Mutations in an antibody Fv directed at a DVU0772 family protein

The target was a DVU0772 family protein from Desulfocurvus, possibly a single domain of it.

Target sequence: MSQLNQFRNLHIDWDMEPADAVALYLEWGNSGYGGSYENRVKSRNDVSNYFVVYNWEDGPTVCLVRRTMEGAEDLACLRPPADIRRRFEQEVGGNKGVYPINGEIRGWLEKELYN

Starting Fv, numbered sequentially along each chain: VH: EVQLQQSGPELVKPGASVKMSCKASGYTFTDYSMHWVKQKPGQGLEWIGYITPESGITKYNEKFKGKATLTSDKSSSTAYMELSSLTSEDSAVYYCARRSPFSYWGQGTLVTVSA VL: DIVMTQSPATLSVTPGDRVSLSCRASQSVGAYLHWYRQKSHESPRLLIKYASRLVSGIPSRFSGSGSGSDFTLSINSVEPEDVGVYYCQNTFQLPLTFGSGTKLEIK

Backbone model:
Amino acid sequence: MSQLNQFRNLHIDWDMEPADAVALYLEWGNSGYGGSYENRVKSRNDVSNYFVVYNWEDGPTVCLVRRTMEGAEDLACLRPPADIRRRFEQEVGGNKGVYPINGEIRGWLEKELYN
Amino acid sequence: EVQLQQSGPELVKPGASVKMSCKASGYTFTDYSMHWVKQKPGQGLEWIGYITPESGITKYNEKFKGKATLTSDKSSSTAYMELSSLTSEDSAVYYCARRSPFSYWGQGTLVTVSA
Amino acid sequence: DIVMTQSPATLSVTPGDRVSLSCRASQSVGAYLHWYRQKSHESPRLLIKYASRLVSGIPSRFSGSGSGSDFTLSINSVEPEDVGVYYCQNTFQLPLTFGSGTKLEIK
Repeated sequence: MSQLNQFRNLHIDWDMEPADAVALYLEWGNSGYGGSYENRVKSRNDVSNYFVVYNWEDGPTVCLVRRTMEGAEDLACLRPPADIRRRFEQEVGGNKGVYPINGEIRGWLEKELYN
Repeated sequence: EVQLQQSGPELVKPGASVKMSCKASGYTFTDYSMHWVKQKPGQGLEWIGYITPESGITKYNEKFKGKATLTSDKSSSTAYMELSSLTSEDSAVYYCARRSPFSYWGQGTLVTVSA
Repeated sequence: DIVMTQSPATLSVTPGDRVSLSCRASQSVGAYLHWYRQKSHESPRLLIKYASRLVSGIPSRFSGSGSGSDFTLSINSVEPEDVGVYYCQNTFQLPLTFGSGTKLEIK
């Protein structure tokens, strides 16, 4: 059983980009549009769970992030297989930072999560 | 420029099958899921399912299991949907759309099932 | 399945009117609610994502509000080009589901 299998029933937004997740919560959750307090109401059940790639000195690590009104936490972090890591590094040109997952990483994660 | 070009209209008999295509351009095909949506004439939208082209993983709306089969071909950047055992209830426009929320849609493929 | 209920089914308005379209989910969808407009003989077009985030290129007269299970799309001054059917969509869980639509007509 993989480290991710415990999250198999978790709602995961596979299409969430890190920038969208940040914008959604930094603008007082879901209301997003300016003006009065009434326009910034958040649902108490509003939670984002999504994958992100952290590409630092040790190469890419893929983490399942839970983001809420209170902040973000990494629920799990996995190192992709070496060949997947190599191709990802090539794609981003070795640039460090925080990235969305690509299709290859998603396919690998789906197998880890649901098999 | 992201484009999703769908195959032309189909006129088919009950009991037959039809396979339609959605050719993607302007982005890395294998990085994004491809979704399919049904719209009967004068009616609303129904989500059929998606395919993750890199891995071949599919998810279906239970309503369309056994009716729809989603495949893709990475080398041609094309997603396919096959509808089987056609009845008049399958007469509709079928759209492909790139990852949720659906910012990019194909132009639709009209399927008409007529005796 | 999360059922998305839209009201009214049809809305007939005069250009310049301020209108509001309602979308109610059968259970909470948090912010995973999106709005589309479909003009006659066209593919749907995404207007608002995540309840309230205006999509680039969509006129500022469109806005979205709400969270959880009760959502509103507003057009602060309707223009003739806004004619079409408006759909809300749940992406909180599979299956992804759309509302039945609100048809916007010009008198």

All structures and effects on binding were computed predictions, and none was measured.

Round 1 tested light-chain A31->V in CDR-L1, where the alanine lay at the edge of contact with target L24 and D46. Following A31->V, the complex was predicted to be much less stable. The variant had no reliable pose, leaving the cause unclear, and the starting design remained the baseline.

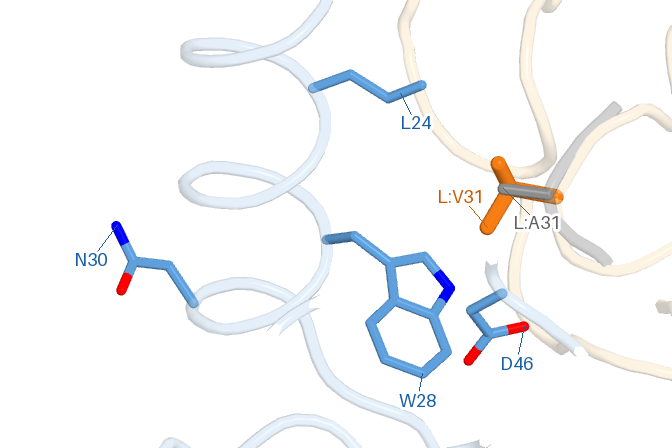
Light-chain A31->V near target L24, W28 and D46, with the old side chain gray, the new one orange and target residues blue. Throughout, dashed lines are the polar contacts of just the one model drawn; some don't hold up in repeat predictions, and the text doesn't count them.

Round 2 tested heavy-chain S55->D in CDR-H2, where the serine grazed target G107 and E110. The mutation seemed to diminish predicted affinity sharply and was discarded. No dependable pose emerged, but a carboxylate beside E110 would plausibly be repelled.

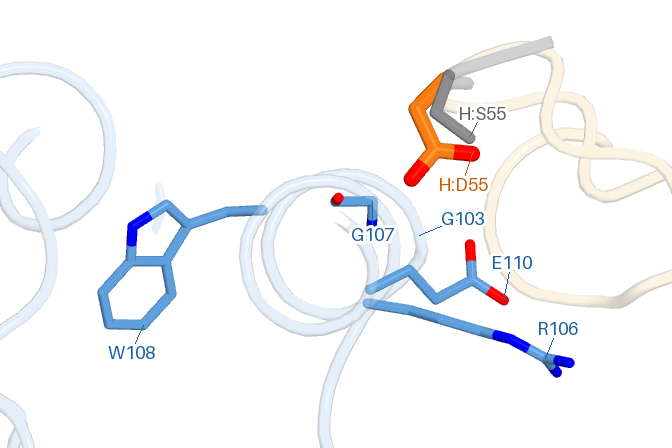
Heavy-chain S55->D, laid onto the baseline pose, near target R106, G107 and E110.

Round 3 tested light-chain A31->Y, again replacing the alanine near target L24 and D46. Judged against the baseline, the variant's predicted hold was looser, and it was dropped. Its placement was uncertain. Alanine may suit a confined site, although size alone could not explain why tyrosine cost less than valine.

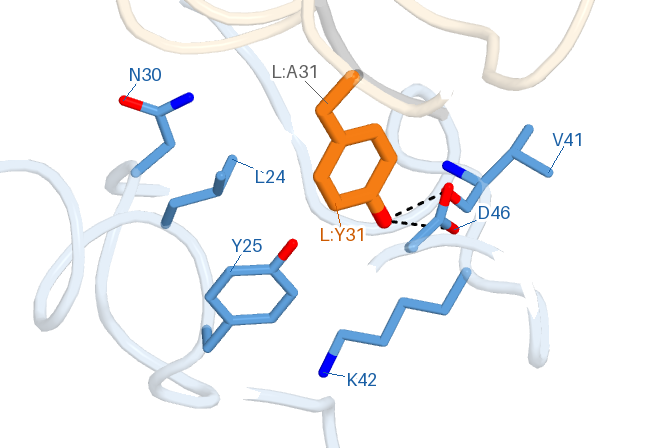
Light-chain A31->Y near target L24, Y25 and D46.

Round 4 tested light-chain S28->Y in CDR-L1, where the serine lightly touched target S43 and N45. Grafting S28->Y onto the baseline greatly loosened its predicted grip, so the serine stayed. The complex could not be modelled with confidence; the ring may have been too bulky beside this polar stretch.

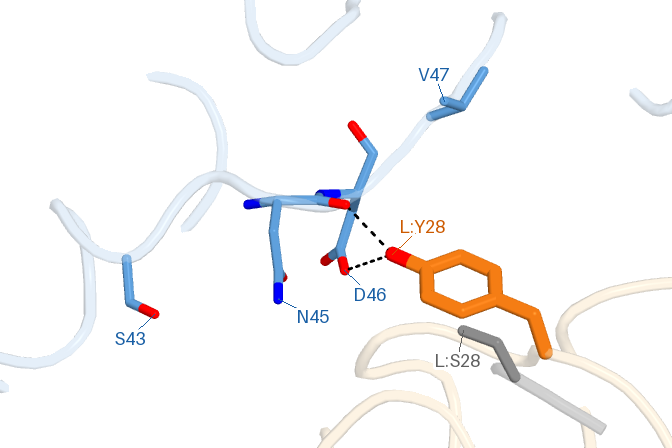
Light-chain S28->Y near target S43, N45 and D46.

Round 5 combined heavy-chain T52->G + light-chain Y32->K + light-chain F92->H. T52, in CDR-H2, had grazed target R106 and E110. Y32, in CDR-L1, had packed against target H11 and D13 and hydrogen-bonded to S48, while F92, in CDR-L3, had rested on H11 and bonded to it through its own backbone. With these mutations, the predicted association seemed to improve, and the variant became the baseline.

The pose shifted. Light-chain K32 formed a salt bridge with target D13, packed against D46 and hydrogen-bonded to S48 and the V47 backbone. Light-chain H92 kept the backbone bond to H11, and heavy-chain G52 remained peripheral. Heavy-chain S33 and H35 gained hydrogen bonds to target D15, while heavy-chain Y50 lost its bond to R106. Lysine appeared well suited to the acidic patch, but the gain could not be assigned to one mutation.

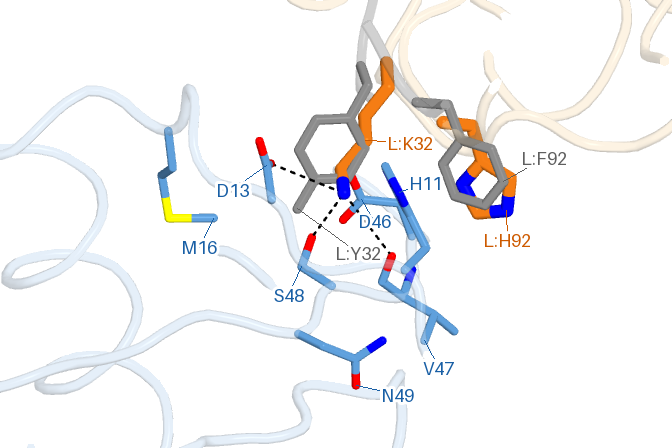
Light-chain Y32->K + F92->H near target H11, D13, D46 and S48.

Round 6 tested light-chain Y50->P in CDR-L2, where the tyrosine now only brushed target D20. With proline included, the binder was expected to underperform the baseline by a wide margin, and the mutation was dropped. Proline made no lasting contact, light-chain L94 lost its packing on target H11, and heavy-chain S100 traded its side-chain hydrogen bond to D15 for packing. Losing the ring or constraining the backbone may have disturbed neighboring loops.

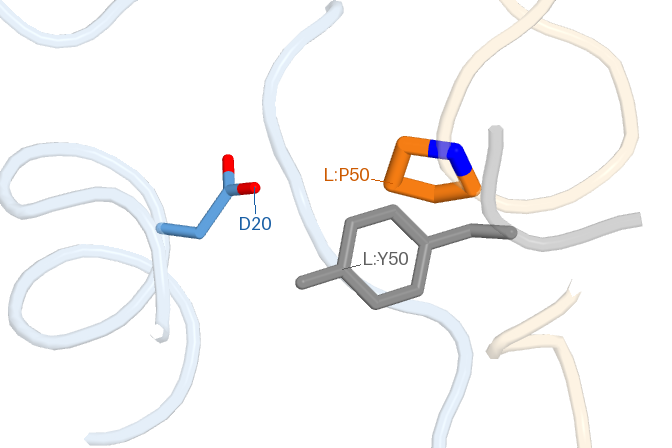
Light-chain Y50->P near target D20.

Round 7 tested light-chain L94->F in CDR-L3, where the leucine packed against target H11. Following L94->F, the modelled complex was far less stable, and leucine was retained. No reliable pose was obtained. The larger, rigid ring perhaps did not fit against the histidine.

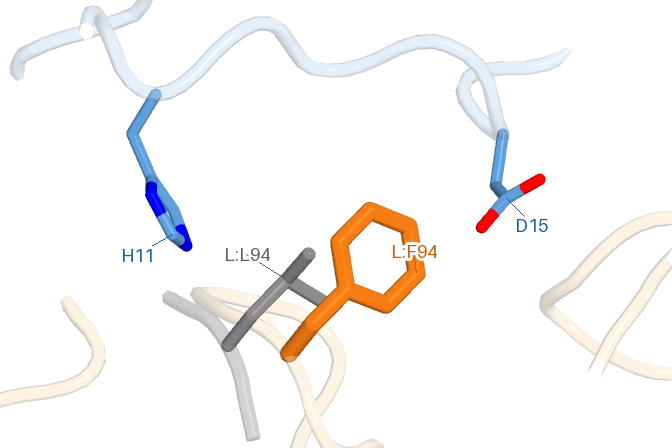
Light-chain L94->F near target H11 and D15.

Round 8 combined heavy-chain D31->L + S100->Y. D31, in CDR-H1, had hydrogen-bonded to the backbone of target G103, and S100, in CDR-H3, had bonded to D15 through both backbone and side chain. The pair seemed to diminish predicted affinity severely and was discarded. The pose was unresolved. Leucine has no hydrogen-bonding side chain and tyrosine holds its hydroxyl much farther out than serine, so either could have been responsible.

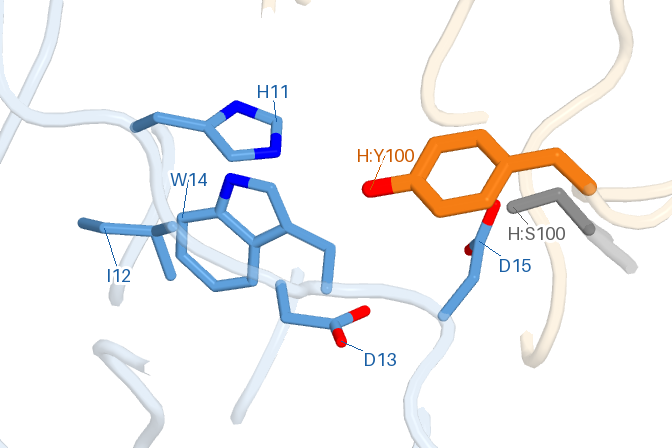
Heavy-chain S100->Y near target D13, W14 and D15.

Round 9 tested light-chain K32->Y, restoring the original residue in place of the lysine that engaged target D13, D46, V47 and S48. Judged against the baseline, the predicted hold was much looser, and lysine was kept. The variant lacked a trustworthy pose. This single reversion indicated that the baseline depended on K32, probably for its positive charge between the aspartates.

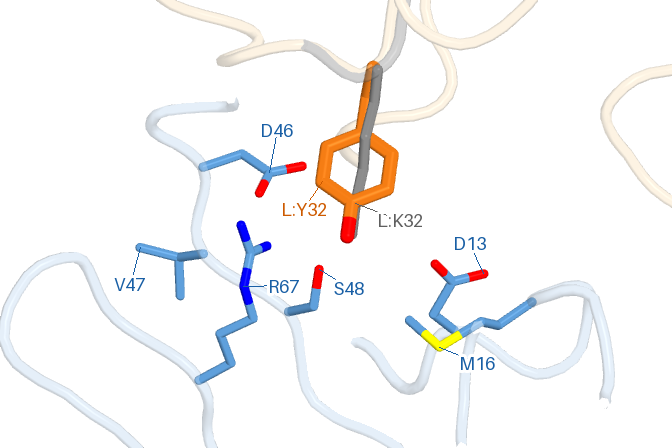
Light-chain K32->Y, laid onto the baseline pose, near target D13, D46 and S48.

Round 10 tested heavy-chain Y32->G in CDR-H1, where the tyrosine made only marginal contact with target R106. Grafting Y32->G onto the baseline improved its predicted grip, and the mutation was carried forward. Glycine merely skirted target D15 and R106, but heavy-chain S33 gained a backbone hydrogen bond to D15. Heavy-chain S100 exchanged its side-chain bond to D15 for packing, and heavy-chain D31 lost its bond to G103. Removing the ring may have let the loop settle against the target.

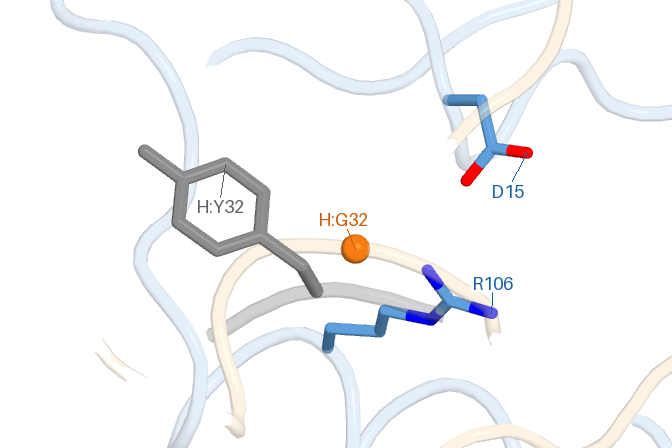
Heavy-chain Y32->G near target D15 and R106.

Round 11 combined heavy-chain G32->Y + light-chain K32->R. The glycine had bordered target D15 and R106; the lysine had contacted D46, V47 and S48, close to the like-charged R44. With both mutations, the predicted association seemed to deteriorate greatly, and neither was kept. No dependable pose emerged. Restoring tyrosine undid the preceding gain, and the broader arginine may also have fitted poorly, but it was not tested alone.

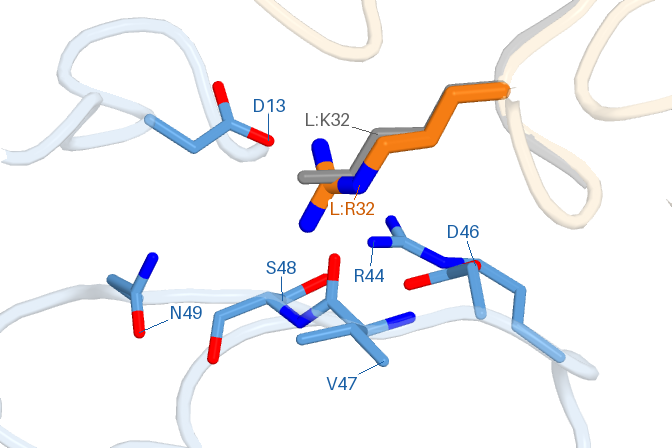
Light-chain K32->R, laid onto the baseline pose, near target D13, R44, D46 and S48.

Round 12 combined heavy-chain S55->T + light-chain A31->K. S55 now packed against target G107 and E110 and hydrogen-bonded to E110, while A31 packed against N45 and shared a backbone hydrogen bond with it. With this pair included, the binder was predicted to fall far short of the baseline, which was retained. Threonine preserved the serine's contacts, whereas the new lysine lay against target L24 and W28 instead of N45. The pose shifted, adding salt bridges to target E17 and D20 but separating heavy-chain K59 from Y114 and light-chain K32 from D46. Earlier losses at light-chain position 31 made lysine the likelier cause, though this was not isolated.

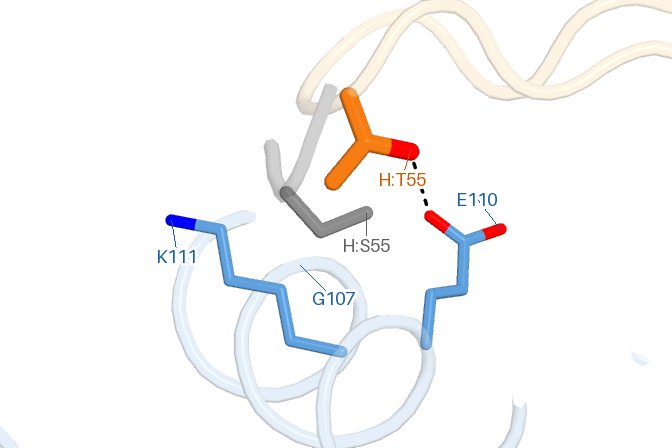
Heavy-chain S55->T near target G107, E110 and K111.

Round 13 tested heavy-chain S55->F, replacing the serine that lay on target G107 and bonded to E110. Following S55->F, the complex was computed to be much less stable, and the serine stayed. Phenylalanine packed against G107 and K111 but lost E110, and heavy-chain P53 gained packing on target R106. The added packing apparently could not replace a small hydroxyl fitted against the helix.

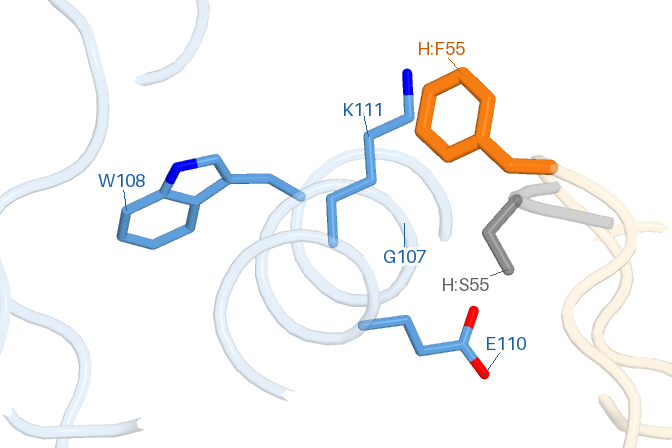
Heavy-chain S55->F near target G107, E110 and K111.

Round 14 combined heavy-chain S33->N + S55->I + R99->K. S33, in CDR-H1, had hydrogen-bonded to target D15 and R106, and S55 to E110. R99, in CDR-H3, had packed against D15 and bonded to its backbone. The combination seemed to diminish predicted affinity markedly and was dropped. In a shifted pose, N33 kept its R106 bond and its backbone bond to D15, but lost the side-chain bond to D15. I55 packed on E110 and K111 without hydrogen bonding, and K99 left D15 for a salt bridge with E17. Each mutation removed a hydrogen bond, so any could have contributed.

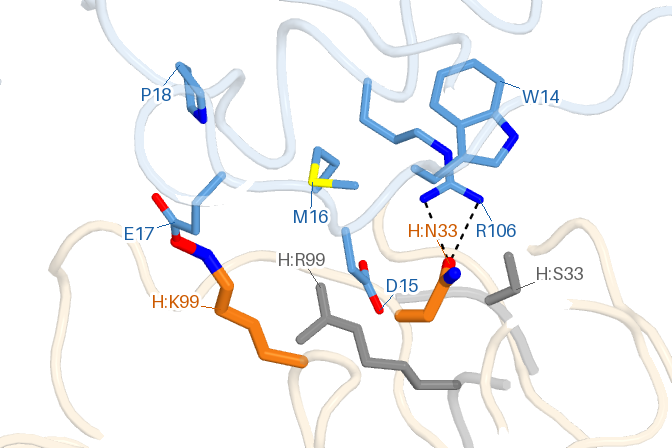
Heavy-chain S33->N + R99->K near target D15, E17 and R106.

Round 15 combined heavy-chain S100->T + light-chain Y50->V. S100 had packed against target D15 and bonded to it through its own backbone, while Y50 now packed against and hydrogen-bonded to target R44. Judged against the baseline, the predicted hold was looser, and the pair was discarded. Threonine kept only the backbone bond, valine made no persistent contact, and light-chain K49 lost its salt bridge with target E17. Losses at either mutated site could have explained the decline.

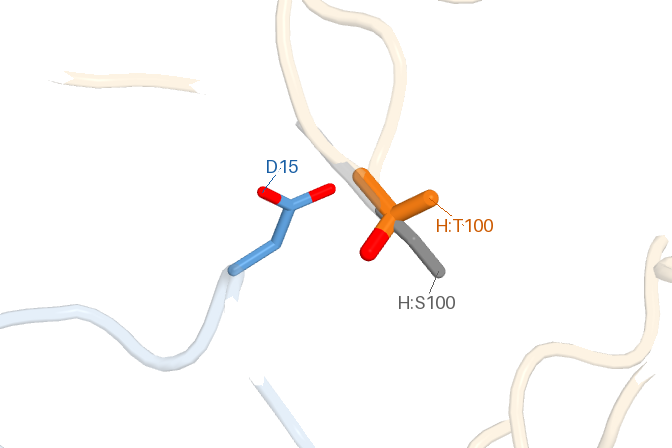
Heavy-chain S100->T near target D15.

Round 16 combined heavy-chain T30->I + G32->E in CDR-H1. The threonine had grazed target G103, and the glycine D15 and R106. Grafting the pair onto the baseline improved its predicted grip, and both were carried forward. Isoleucine packed against G103, while glutamate only brushed R106. Heavy-chain D31 and S100 recovered their hydrogen bonds to G103 and D15, and light-chain K32 its salt bridge with D13, although heavy-chain S33 lost its backbone bond to D15. Nonpolar packing on the glycine or a negative charge near the arginine may have helped; their effects were not separated.

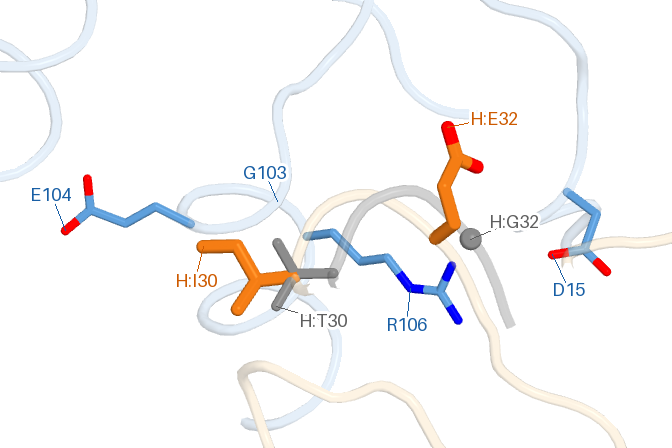
Heavy-chain T30->I + G32->E near target D15, G103 and R106.

Round 17 combined heavy-chain I30->R + D31->E. I30 had packed against target G103, and D31 had hydrogen-bonded to its backbone. With these mutations, the predicted association seemed to deteriorate, and the baseline stood. Arginine only skimmed G103 and E104, while glutamate packed against G103 without the hydrogen bond. The longer side chains probably fitted the start of this helix less well.

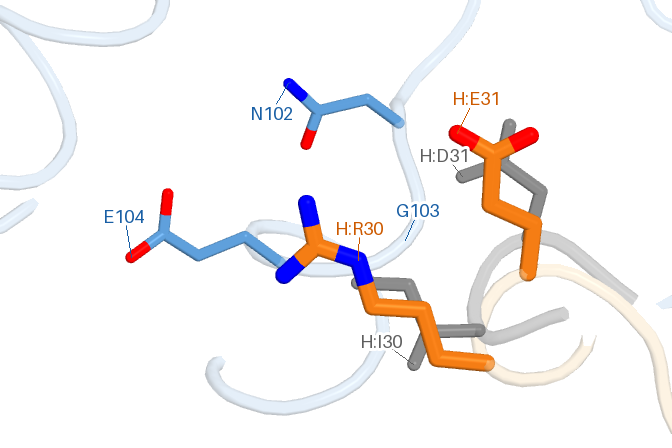
Heavy-chain I30->R + D31->E near target N102, G103 and E104.

The best design came from round 16 and differed from the start by heavy-chain T30->I + Y32->E + T52->G and light-chain Y32->K + F92->H. It had a confidently modelled interface and was predicted to bind far better than the starting Fv.

Final design: VH: EVQLQQSGPELVKPGASVKMSCKASGYTFIDESMHWVKQKPGQGLEWIGYIGPESGITKYNEKFKGKATLTSDKSSSTAYMELSSLTSEDSAVYYCARRSPFSYWGQGTLVTVSA VL: DIVMTQSPATLSVTPGDRVSLSCRASQSVGAKLHWYRQKSHESPRLLIKYASRLVSGIPSRFSGSGSGSDFTLSINSVEPEDVGVYYCQNTHQLPLTFGSGTKLEIK

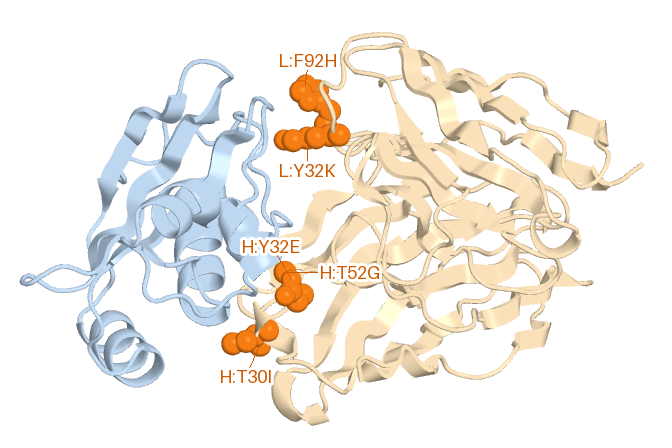
The final complex, with the target pale blue, the binder pale orange and side chains that differ from the start as orange spheres.

Overall, the predictions favored short polar side chains and well-placed positive charges against this target's acidic surface. Target D15 was held by heavy-chain S33, H35 and S100, with R99 packed alongside. Target D13, D46, V47 and S48 favored lysine at light-chain position 32, while light-chain K49 and R53 paired with E17 and D20. Target H11 took a backbone bond from light-chain H92 and packing from L94, and R44 lay against light-chain Y50. Along the target helix, the favored arrangement placed heavy-chain I30 and D31 at G103, the small hydroxyl of S55 at E110, and I57 and K59 against Y114.

The predictions disfavored acidic or bulky residues at heavy-chain position 55, tyrosine at position 32 of either chain in the improved designs, replacement of light-chain Y50, and larger side chains at light-chain positions 28, 31 and 94. New packing or salt bridges elsewhere did not make up for disturbing these sites.